# An antibody Fv against a sulfur carrier protein

The surface we are looking at, on a sulfur carrier protein from Sedimentibacter, is a patch of largely hydrophobic strands and neighbouring loops that runs out into a glycine-rich tail. Our binder is an antibody Fv.

Here is the target: MITVNNREIEFHQGMTLAEAIKESGEMLDTMTIVFMDDNVFQHDKLHEKMLEGFENIKLLKIVSGG

And here is the starting design: VH: QVQLVQSGAEVKKPGSSVKVSCKASGGSSLLDVISWVRQAPGQGLEWMGWIIVNTGKTNYAQKFQGRVIITADESSNTAYMELNSLKSEDTAVYYCAKNMLISGPGNPNGVTLVPDIWGQGTMVTVSS VL: DIVLTQTPLSLPVSLGDQASISCRSSQSLLDSDGTSDLHWYLQKPGQSPKLLIYKTSNRASGVPDRFSGSGSGTDFTLKISRVEAEDLGVYFCSQLTHSGTTTFGAGTKLELK

Computed backbone of the complex, before any changes:
């Protein structure tokens, strides 16, 4: 089972990190840090990262001050 | 524990440029958001900008727009700050800092930035 | 821009005294969750700043419990219940705006009488 910000995403063979984020419906912009299992991923490498089906993905958006 | 090690002191002439490096080491931590802050002798702290290492997105203080370039090389765990068109007023200790990411208001996936781990500082002296 | 005004600029103390340092923001720092994004640093001579308190009242790792932070909105206070020699130095408050800019107070020097 794959999660993106604690939302469950259906795994399919060949699924990439980019696809899981897209299927989550989360916004991915230049203010977003992508974590997977304690690792930070470059946005231009997301399409290269193949998932195994058990990853926990966190998208942390920088928000600050009023 | 992550440590930030900066390049050595530099003496520069007005009108020149300086590029200060900030290398992260110690454990598995990587640079995520790096801030640059300077301190003129006997003065307070002045924020220059930050970079989100994994996207290359920068945010610069208005005072330094057009003169500062902050970059990062994720493969070497090193961030850089370049300040162009140096003036004597740019004489300062320049610090890099790795930010702690803390949950933002009402959204557990929104984070604020708090400079937490600081480099040792790099003295840049600009003199005629 | 948000201006942080610290008072006093210099605070002479004896060891064992209670110390109190004020930081006032030109605009409210209150977020929708009731927290305020105001932080405190200590810089000892010849050293880098060290984070003491984040988000008004949370102590950073390894910071003794004699340090406490309080306040909300525009008015914030750092207190040291019993000053020790290692607490001497310059204290800065800091905040980060929504646009991602950071500002610092001018500093308060905690020094021996």
């Amino acid at each position: 089972m794959i999660t993106v910000n604690n939302r469950e995403i259906e795994f399919h063979q060949g699924m990439t990190l980019a696809e899981a984020i897209k299927e989550s419906g989360e916004m991915l912009d230049t203010m977003t840090i992508v974590f997977m299992d304690d690792n930070v991923f470059q946005h231009d490498k997301l399409h290269e990262k193949m998932l195994e089906g058990f990853e926990n993905i966190k998208l942390l958006k920088i928000v600050s001050g009023g | 524990q992550v440590q930030l090690v900066q390049s050595g002191a530099e003496v520069k002439k007005p009108g020149s440029s300086v590029k200060v490096s900030c290398k992260a080491s110690g454990g598995s931590s990587l640079l995520d958001v790096i801030s640059w802050v300077r301190q003129a002798p006997g003065q307070g702290l002045e924020w220059m900008g930050w970079i989100i290492v994994n996207t290359g997105k920068t945010n610069y203080a208005q005072k330094f727009q057009g003169r500062v370039i902050i970059t990062a090389d994720e493969s070497s765990n090193t961030a850089y700050m370049e300040l162009n068109s140096l003036k004597s007023e740019d004489t300062a200790v320049y610090y890099c800092a790795k930010n702690m990411l803390i949950s933002g208001p009402g959204n557990p996936n929104g984070v604020t930035l708090v400079p937490d781990i600081w480099g040792q500082g790099t003295m840049v002296t600009v003199s005629s | 821009d948000i201006v942080l005004t610290q008072t006093p600029l210099s605070l002479p103390v004896s060891l064992g005294d209670q110390a109190s340092i004020s930081c006032r923001s030109s605009q409210s720092l209150l977020d929708s969750d009731g927290t305020s994004d105001l932080h405190w640093y200590l810089q000892k001579p010849g050293q880098s700043p060290k984070l003491l308190i984040y988000k008004t009242s949370n102590r950073a790792s390894g910071v003794p419990d004699r340090f406490s932070g309080s306040g909300s909105g525009t008015d914030f206070t750092l207190k040291i219940s019993r000053v020790e020699a290692e607490d001497l130095g310059v204290y800065f408050c800091s905040q980060l705006t929504h646009s991602g800019t950071t500002t610092f107070g001018a500093g308060t020097k905690l020094e021996l009488k």

Every structure and binding effect here is predicted by computation, and none is measured in a laboratory. Numbering is sequential along each chain. Binder residues carry VH or VL, and unlabelled residues are the target's.

At the outset, the second VH loop covers Met31 and Val40, while the third pairs backbone to backbone with Lys61 and Val63. We compare each variant with its parent, the best design so far.

## The Val40 patch and the stretch around Val63

Variant 1 changes VH leucine 30 to isoleucine, VH asparagine 54 to glutamine and VL leucine 96 to phenylalanine. VH Leu30 has no steady partner, VH Asn54 touches Val40 and Gln42 and hydrogen-bonds to the Phe41 backbone, and VL Leu96 grazes the tail.

Predicted affinity rises, and we keep all three. VH Ile30 and VH Gln54 both rest on Val40. Better burial of that valine may outweigh the lost Phe41 bond, though we cannot credit any one substitution.

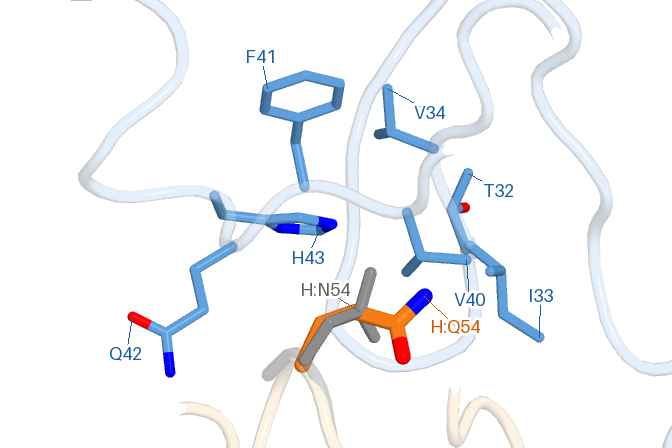
VH asparagine 54 to glutamine near Val40 and Phe41, with the old side chain gray, the new orange and the target blue. These views use one predicted model apiece and draw its polar contacts as dashes; the text follows the consensus of the predictions, so the two can differ.

Variant 2 takes VH glycine 110, which only skims Lys61 and Val63, to histidine. This is predicted to stabilize the complex, and it joins the parent. The histidine lies against Val63, probably covering nonpolar surface that glycine leaves exposed.

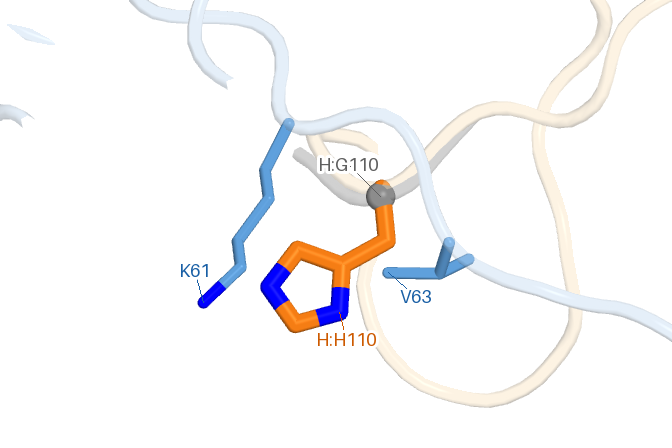
VH glycine 110 to histidine, beside Lys61 and Val63.

## The Thr30 loop and the tail

In variant 3 we change VH lysine 57, which rests on Thr30 and Met31, to threonine. Predicted affinity holds about level, so the parent stays. Threonine trades that packing for a hydrogen bond to the Thr30 backbone, apparently an even exchange.

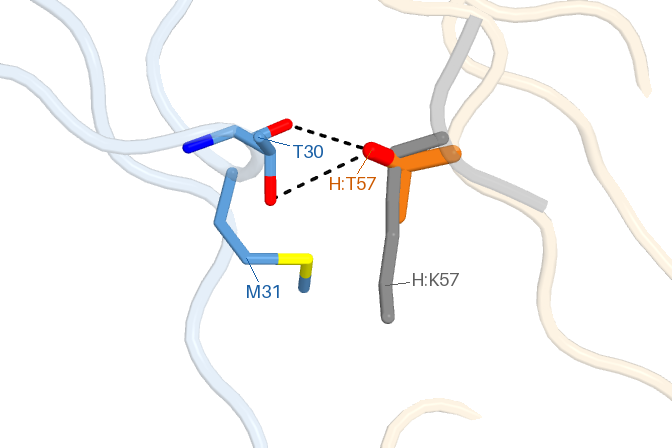
VH lysine 57 to threonine, beside Thr30 and Met31.

Variant 4 changes VL threonine 97 to aspartate and VL glycine 100 to leucine. Both old residues brush Ser64, and the threonine also brushes Gly65.

It is expected to be a stronger binder and becomes the parent. VL Asp97 stays peripheral, but VL Leu100 settles against Val63 and Ser64, and VH Thr112 now meets Val63. Enclosing that valine plausibly explains the pair's gain.

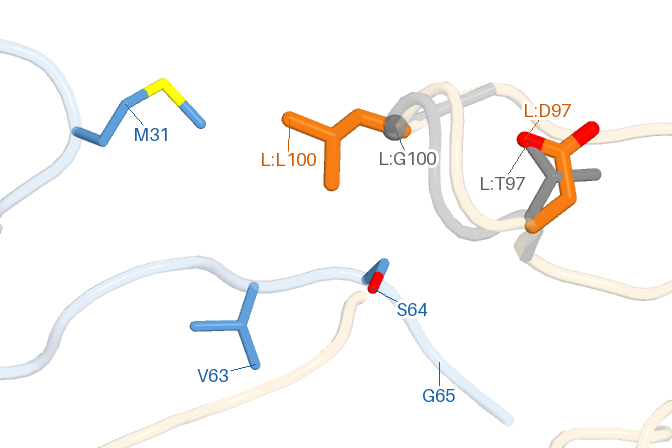
VL glycine 100 to leucine and threonine 97 to aspartate, near Val63 and Ser64.

## Along the Leu60 strand

Variant 5 changes VH lysine 57 to tyrosine, VH proline 108 to methionine and VH asparagine 109 to glutamine. The lysine covers Thr30 and Met31, the proline grazes Leu60, and the asparagine touches Asn5 and Leu60 while pairing with the Lys61 backbone.

Predicted affinity falls sharply. VH Tyr57 and VH Met108 keep the old partners, while VH Gln109 loses Leu60. Removing proline may loosen the loop, but the contacts hardly explain so large a drop.

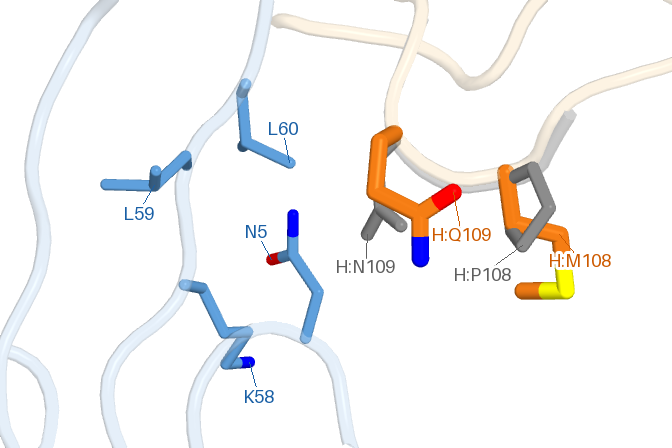
VH asparagine 109 to glutamine and proline 108 to methionine, near Asn5 and Leu60.

Variant 6 changes VH threonine 55 to serine, VH valine 111 to tryptophan and VL histidine 98 to valine. The threonine touches Thr30 and His43, the valine sits on Leu60 and Ile62, and the histidine skims the tail.

Together they are predicted to destabilize the complex severely. VH Ser55 preserves its contacts and VL Val98 remains marginal. VH Trp111 keeps the backbone pairing and Leu60 but leaves Ile62, and its ring may simply be too bulky here.

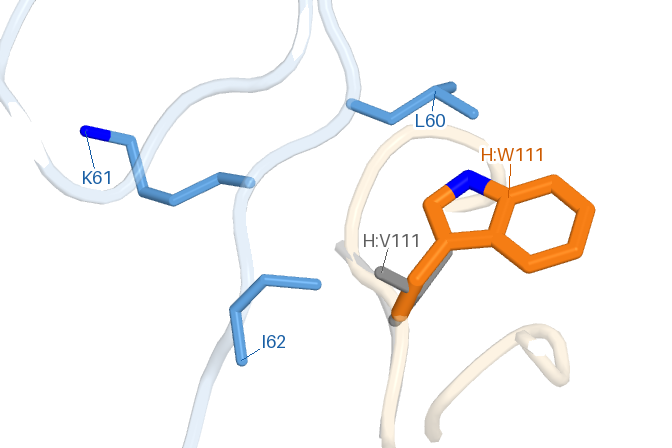
VH valine 111 to tryptophan, beside Leu60, Lys61 and Ile62.

## Around Met31 and Ile33

Variant 7 changes VH aspartate 32 to serine, VH lysine 57 to arginine and VL aspartate 37 to glutamate. The old residues, respectively, touch Ile33, cover Thr30 and Met31, and graze the terminal glycines.

Predicted affinity is essentially unchanged, and we keep the parent. VH Arg57 adds a hydrogen bond to Thr30 while VH Ser32 draws back from Ile33, so small effects may cancel.

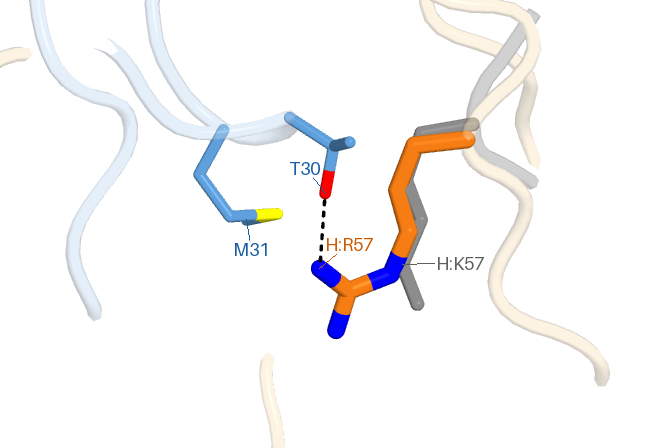
VH lysine 57 to arginine, beside Thr30 and Met31.

Variant 8 changes VH valine 33 to phenylalanine, VH glutamine 54 to asparagine and VL histidine 98 to serine. The valine just reaches Ile33 and Ile62, the glutamine lies on Val40 and Phe41, and the histidine skims the tail.

This is expected to be a weaker binder. Yet VH Phe33 meets Ile62, and VH Asn54 hydrogen-bonds to Phe41 and His43. The cost may lie elsewhere, since VH Ile52 leaves Ile33 and VL Leu100 leaves Val63. Added hydrogen bonds need not repay disturbed packing.

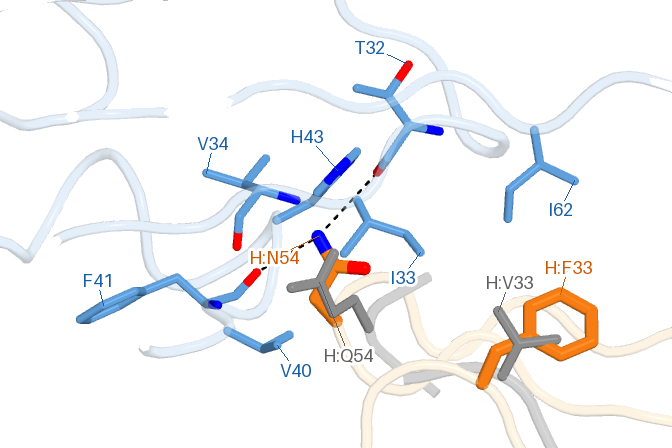
VH glutamine 54 to asparagine and valine 33 to phenylalanine, near Ile33, Phe41, His43 and Ile62.

## From Val63 to Gly65, and across to Phe41

Variant 9 changes VH aspartate 32 to threonine, VH glycine 104 to tyrosine and VH valine 111 to isoleucine. The aspartate touches Ile33, the glycine has no lasting contact, and the valine sits on Leu60 and Ile62.

The set is predicted to stabilize the complex, and we carry it forward. VH Thr32 and VH Ile111 keep the same partners. VH Tyr104 lies against Val63 and Gly65 and hydrogen-bonds to their backbones. Tyrosine suits such exposed backbone, although removing a charge beside Ile33 could also help.

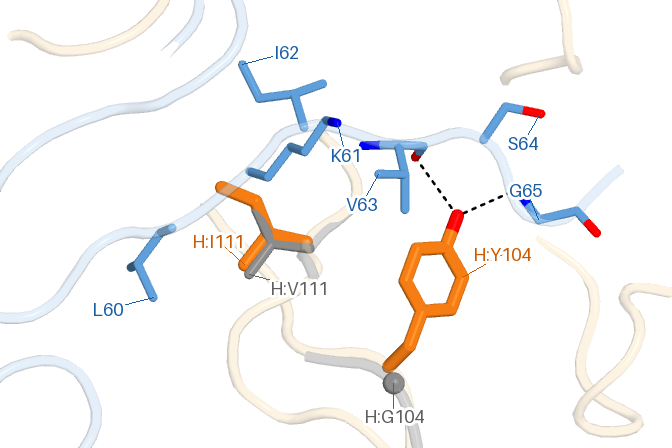
VH valine 111 to isoleucine and glycine 104 to tyrosine, along Leu60 to Gly65.

Variant 10 changes VH glutamine 54 to phenylalanine, VH tyrosine 104 to isoleucine and VL leucine 30 to tyrosine. The glutamine spans Val40 to Gln42, the tyrosine holds Val63 and Gly65, and the leucine has no regular partner.

Predicted affinity falls. VH Phe54 covers the same residues and VL Tyr30 grazes Gly66, but VH Ile104 scarcely reaches the tail and has no hydroxyl to offer. That loss is the likeliest cause.

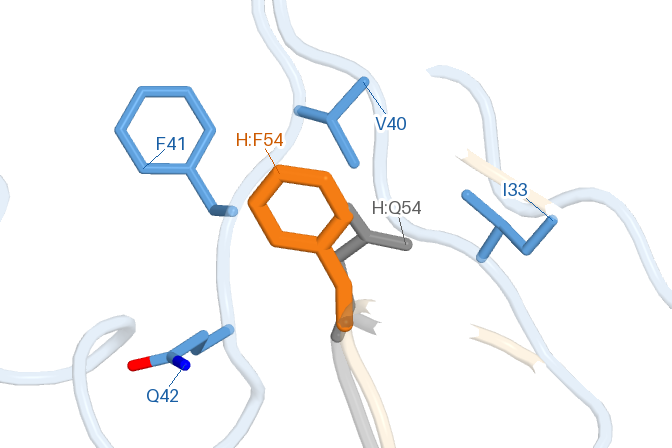
VH glutamine 54 to phenylalanine, near Val40, Phe41 and Gln42.

Variant 11 changes VH lysine 57 to threonine, VH threonine 112 to serine and VL leucine 100 to proline. The lysine covers Thr30 and Met31, the threonine now only brushes Val63, and the leucine presses on Val63 and Ser64.

The combination is predicted to destabilize the complex. VH Thr57 bonds to Thr30, VH Ser112 stays marginal, and VL Pro100 loses Val63. Because the VH 57 substitution alone is neutral in an earlier parent, suspicion falls on the short, rigid proline.

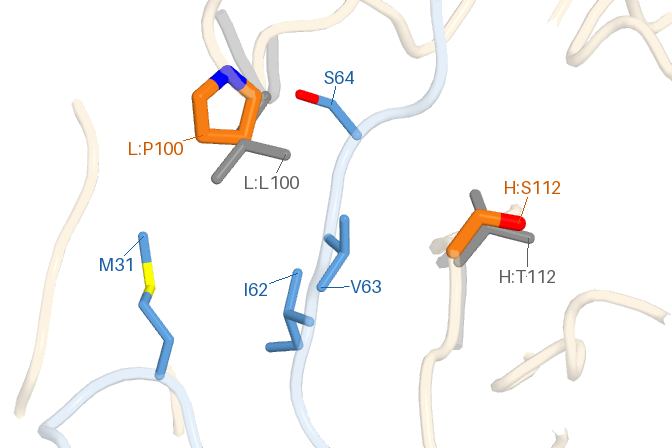
VL leucine 100 to proline and VH threonine 112 to serine, near Val63 and Ser64.

Variant 12 changes VL leucine 30 to threonine and VL serine 32 to asparagine. The leucine lacks a steady contact, and the serine grazes Gly65. Predicted affinity hardly moves, so the parent stands. VL Asn32 pairs with the Gly65 backbone, a bond that may merely replace one with water.

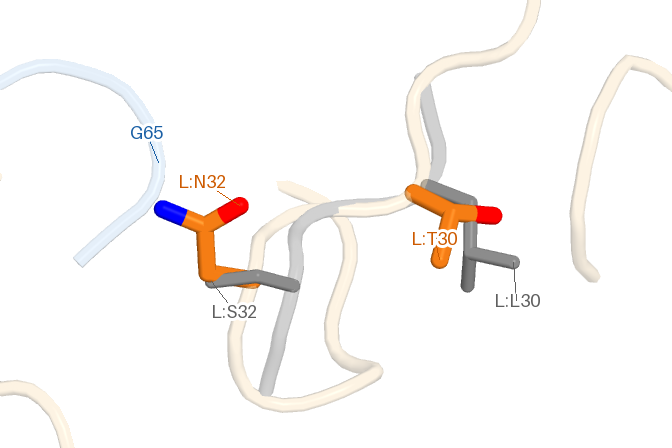
VL serine 32 to asparagine and leucine 30 to threonine, with Gly65.

## The His43 edge and the Ile62 patch

Variant 13 changes only VH threonine 55 to serine. The threonine hydrogen-bonds to the Thr30 backbone and touches Thr30 and His43. Expected binding is about the same, and the parent stays. Serine keeps those contacts, suggesting that the methyl is dispensable and that variant 6 suffers from its other substitutions.

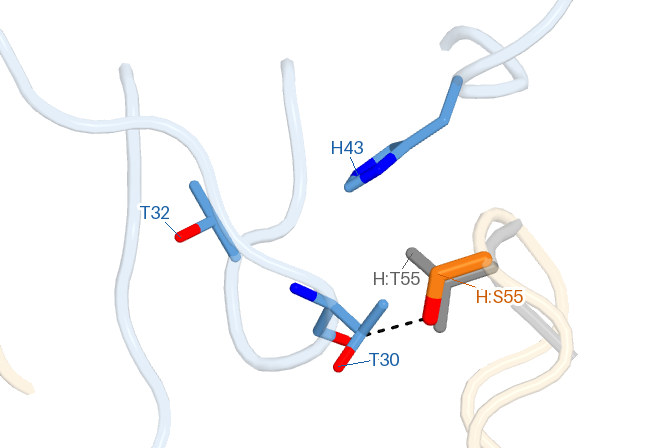
VH threonine 55 to serine, beside Thr30 and His43.

Variant 14 takes VH isoleucine 111, seated on Leu60 and Ile62, to leucine. We see no clear shift in predicted affinity and keep isoleucine. Leucine retains Leu60 and the backbone pairing but gives up Ile62, so losing that contact alone probably does not explain variant 6.

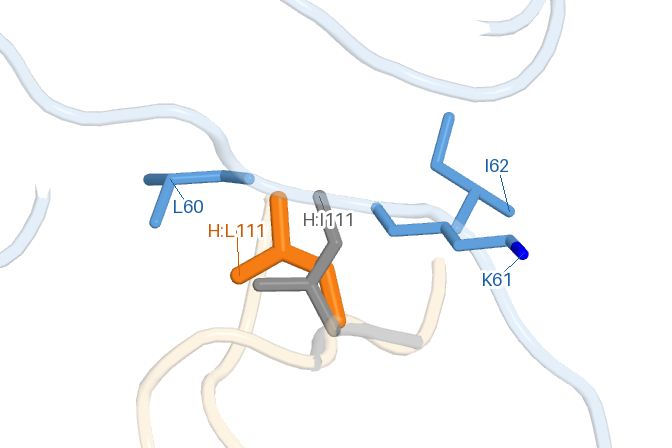
VH isoleucine 111 to leucine, beside Leu60, Lys61 and Ile62.

Variant 15 changes VH threonine 55 to phenylalanine, VL aspartate 31 to glycine and VL aspartate 37 to asparagine. The threonine bridges Thr30 and His43, VL Asp31 rests on Gly65, and VL Asp37 grazes it.

The result is expected to be a weaker binder. VH Phe55 leaves Thr30 for Val40, Gln42 and His43, while VH Gln54 loses Phe41 and Gln42. VL Asn37 bonds to Ser64, but VL Gly31 hardly reaches Gly65. Crowding by the ring and the missing Thr30 bond may both contribute.

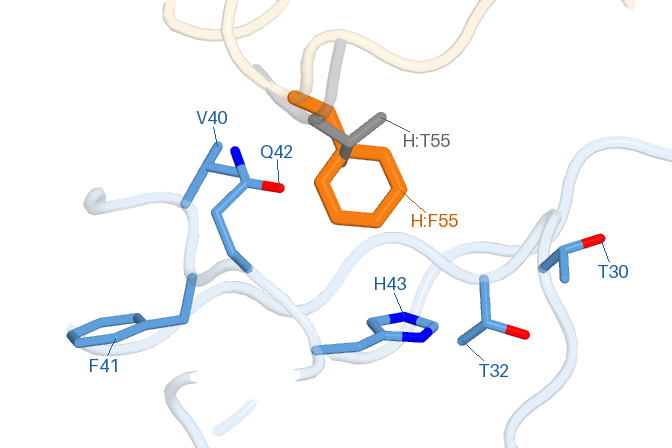
VH threonine 55 to phenylalanine near Thr30, Gln42 and His43, with the old binder laid onto the new pose.

## The whole interface

Our best design is variant 9, which also carries the substitutions of variants 1, 2 and 4. Its interface is modelled with confidence, and it is expected to be a far stronger binder than the start.

Its sequence is: VH: QVQLVQSGAEVKKPGSSVKVSCKASGGSSILTVISWVRQAPGQGLEWMGWIIVQTGKTNYAQKFQGRVIITADESSNTAYMELNSLKSEDTAVYYCAKNMLISYPGNPNHITLVPDIWGQGTMVTVSS VL: DIVLTQTPLSLPVSLGDQASISCRSSQSLLDSDGTSDLHWYLQKPGQSPKLLIYKTSNRASGVPDRFSGSGSGTDFTLKISRVEAEDLGVYFCSQFDHSLTTTFGAGTKLELK

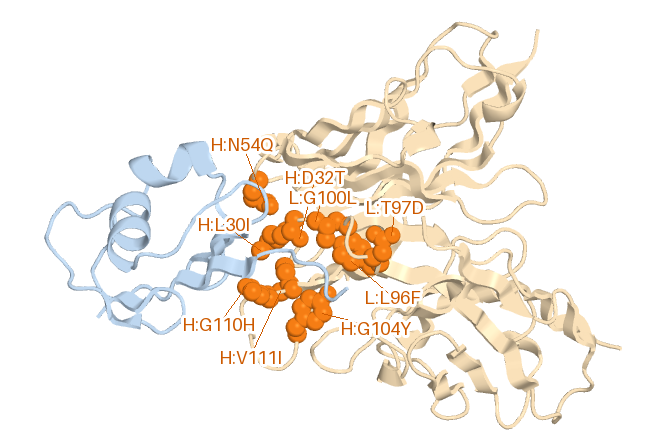
The final complex, with the target pale blue, the binder pale orange and side chains that differ from the start as orange spheres.

So what does this target want? The predictions favor backbone pairing with Lys61 and Val63, with a medium aliphatic side chain at VH 111 over Leu60. Above all, they favor side chains in place of glycine around Val63: histidine at VH 110, tyrosine at VH 104 and leucine at VL 100, though only the histidine is tested alone.

Across the patch, VH Trp50 and VH Ile52, never varied, cover Met31, and VH Ile30 and VH Gln54 cover Val40. A small hydroxyl side chain suits VH 55, while VH 57 tolerates lysine, arginine or threonine.

With the caution that these come from combined substitutions, the predictions argue against large aromatics at VH 33, 55 and 111, proline at VL 100, and replacing VH Pro108 and VH Asn109 together. Extra hydrogen bonds at the rim appear to offer little.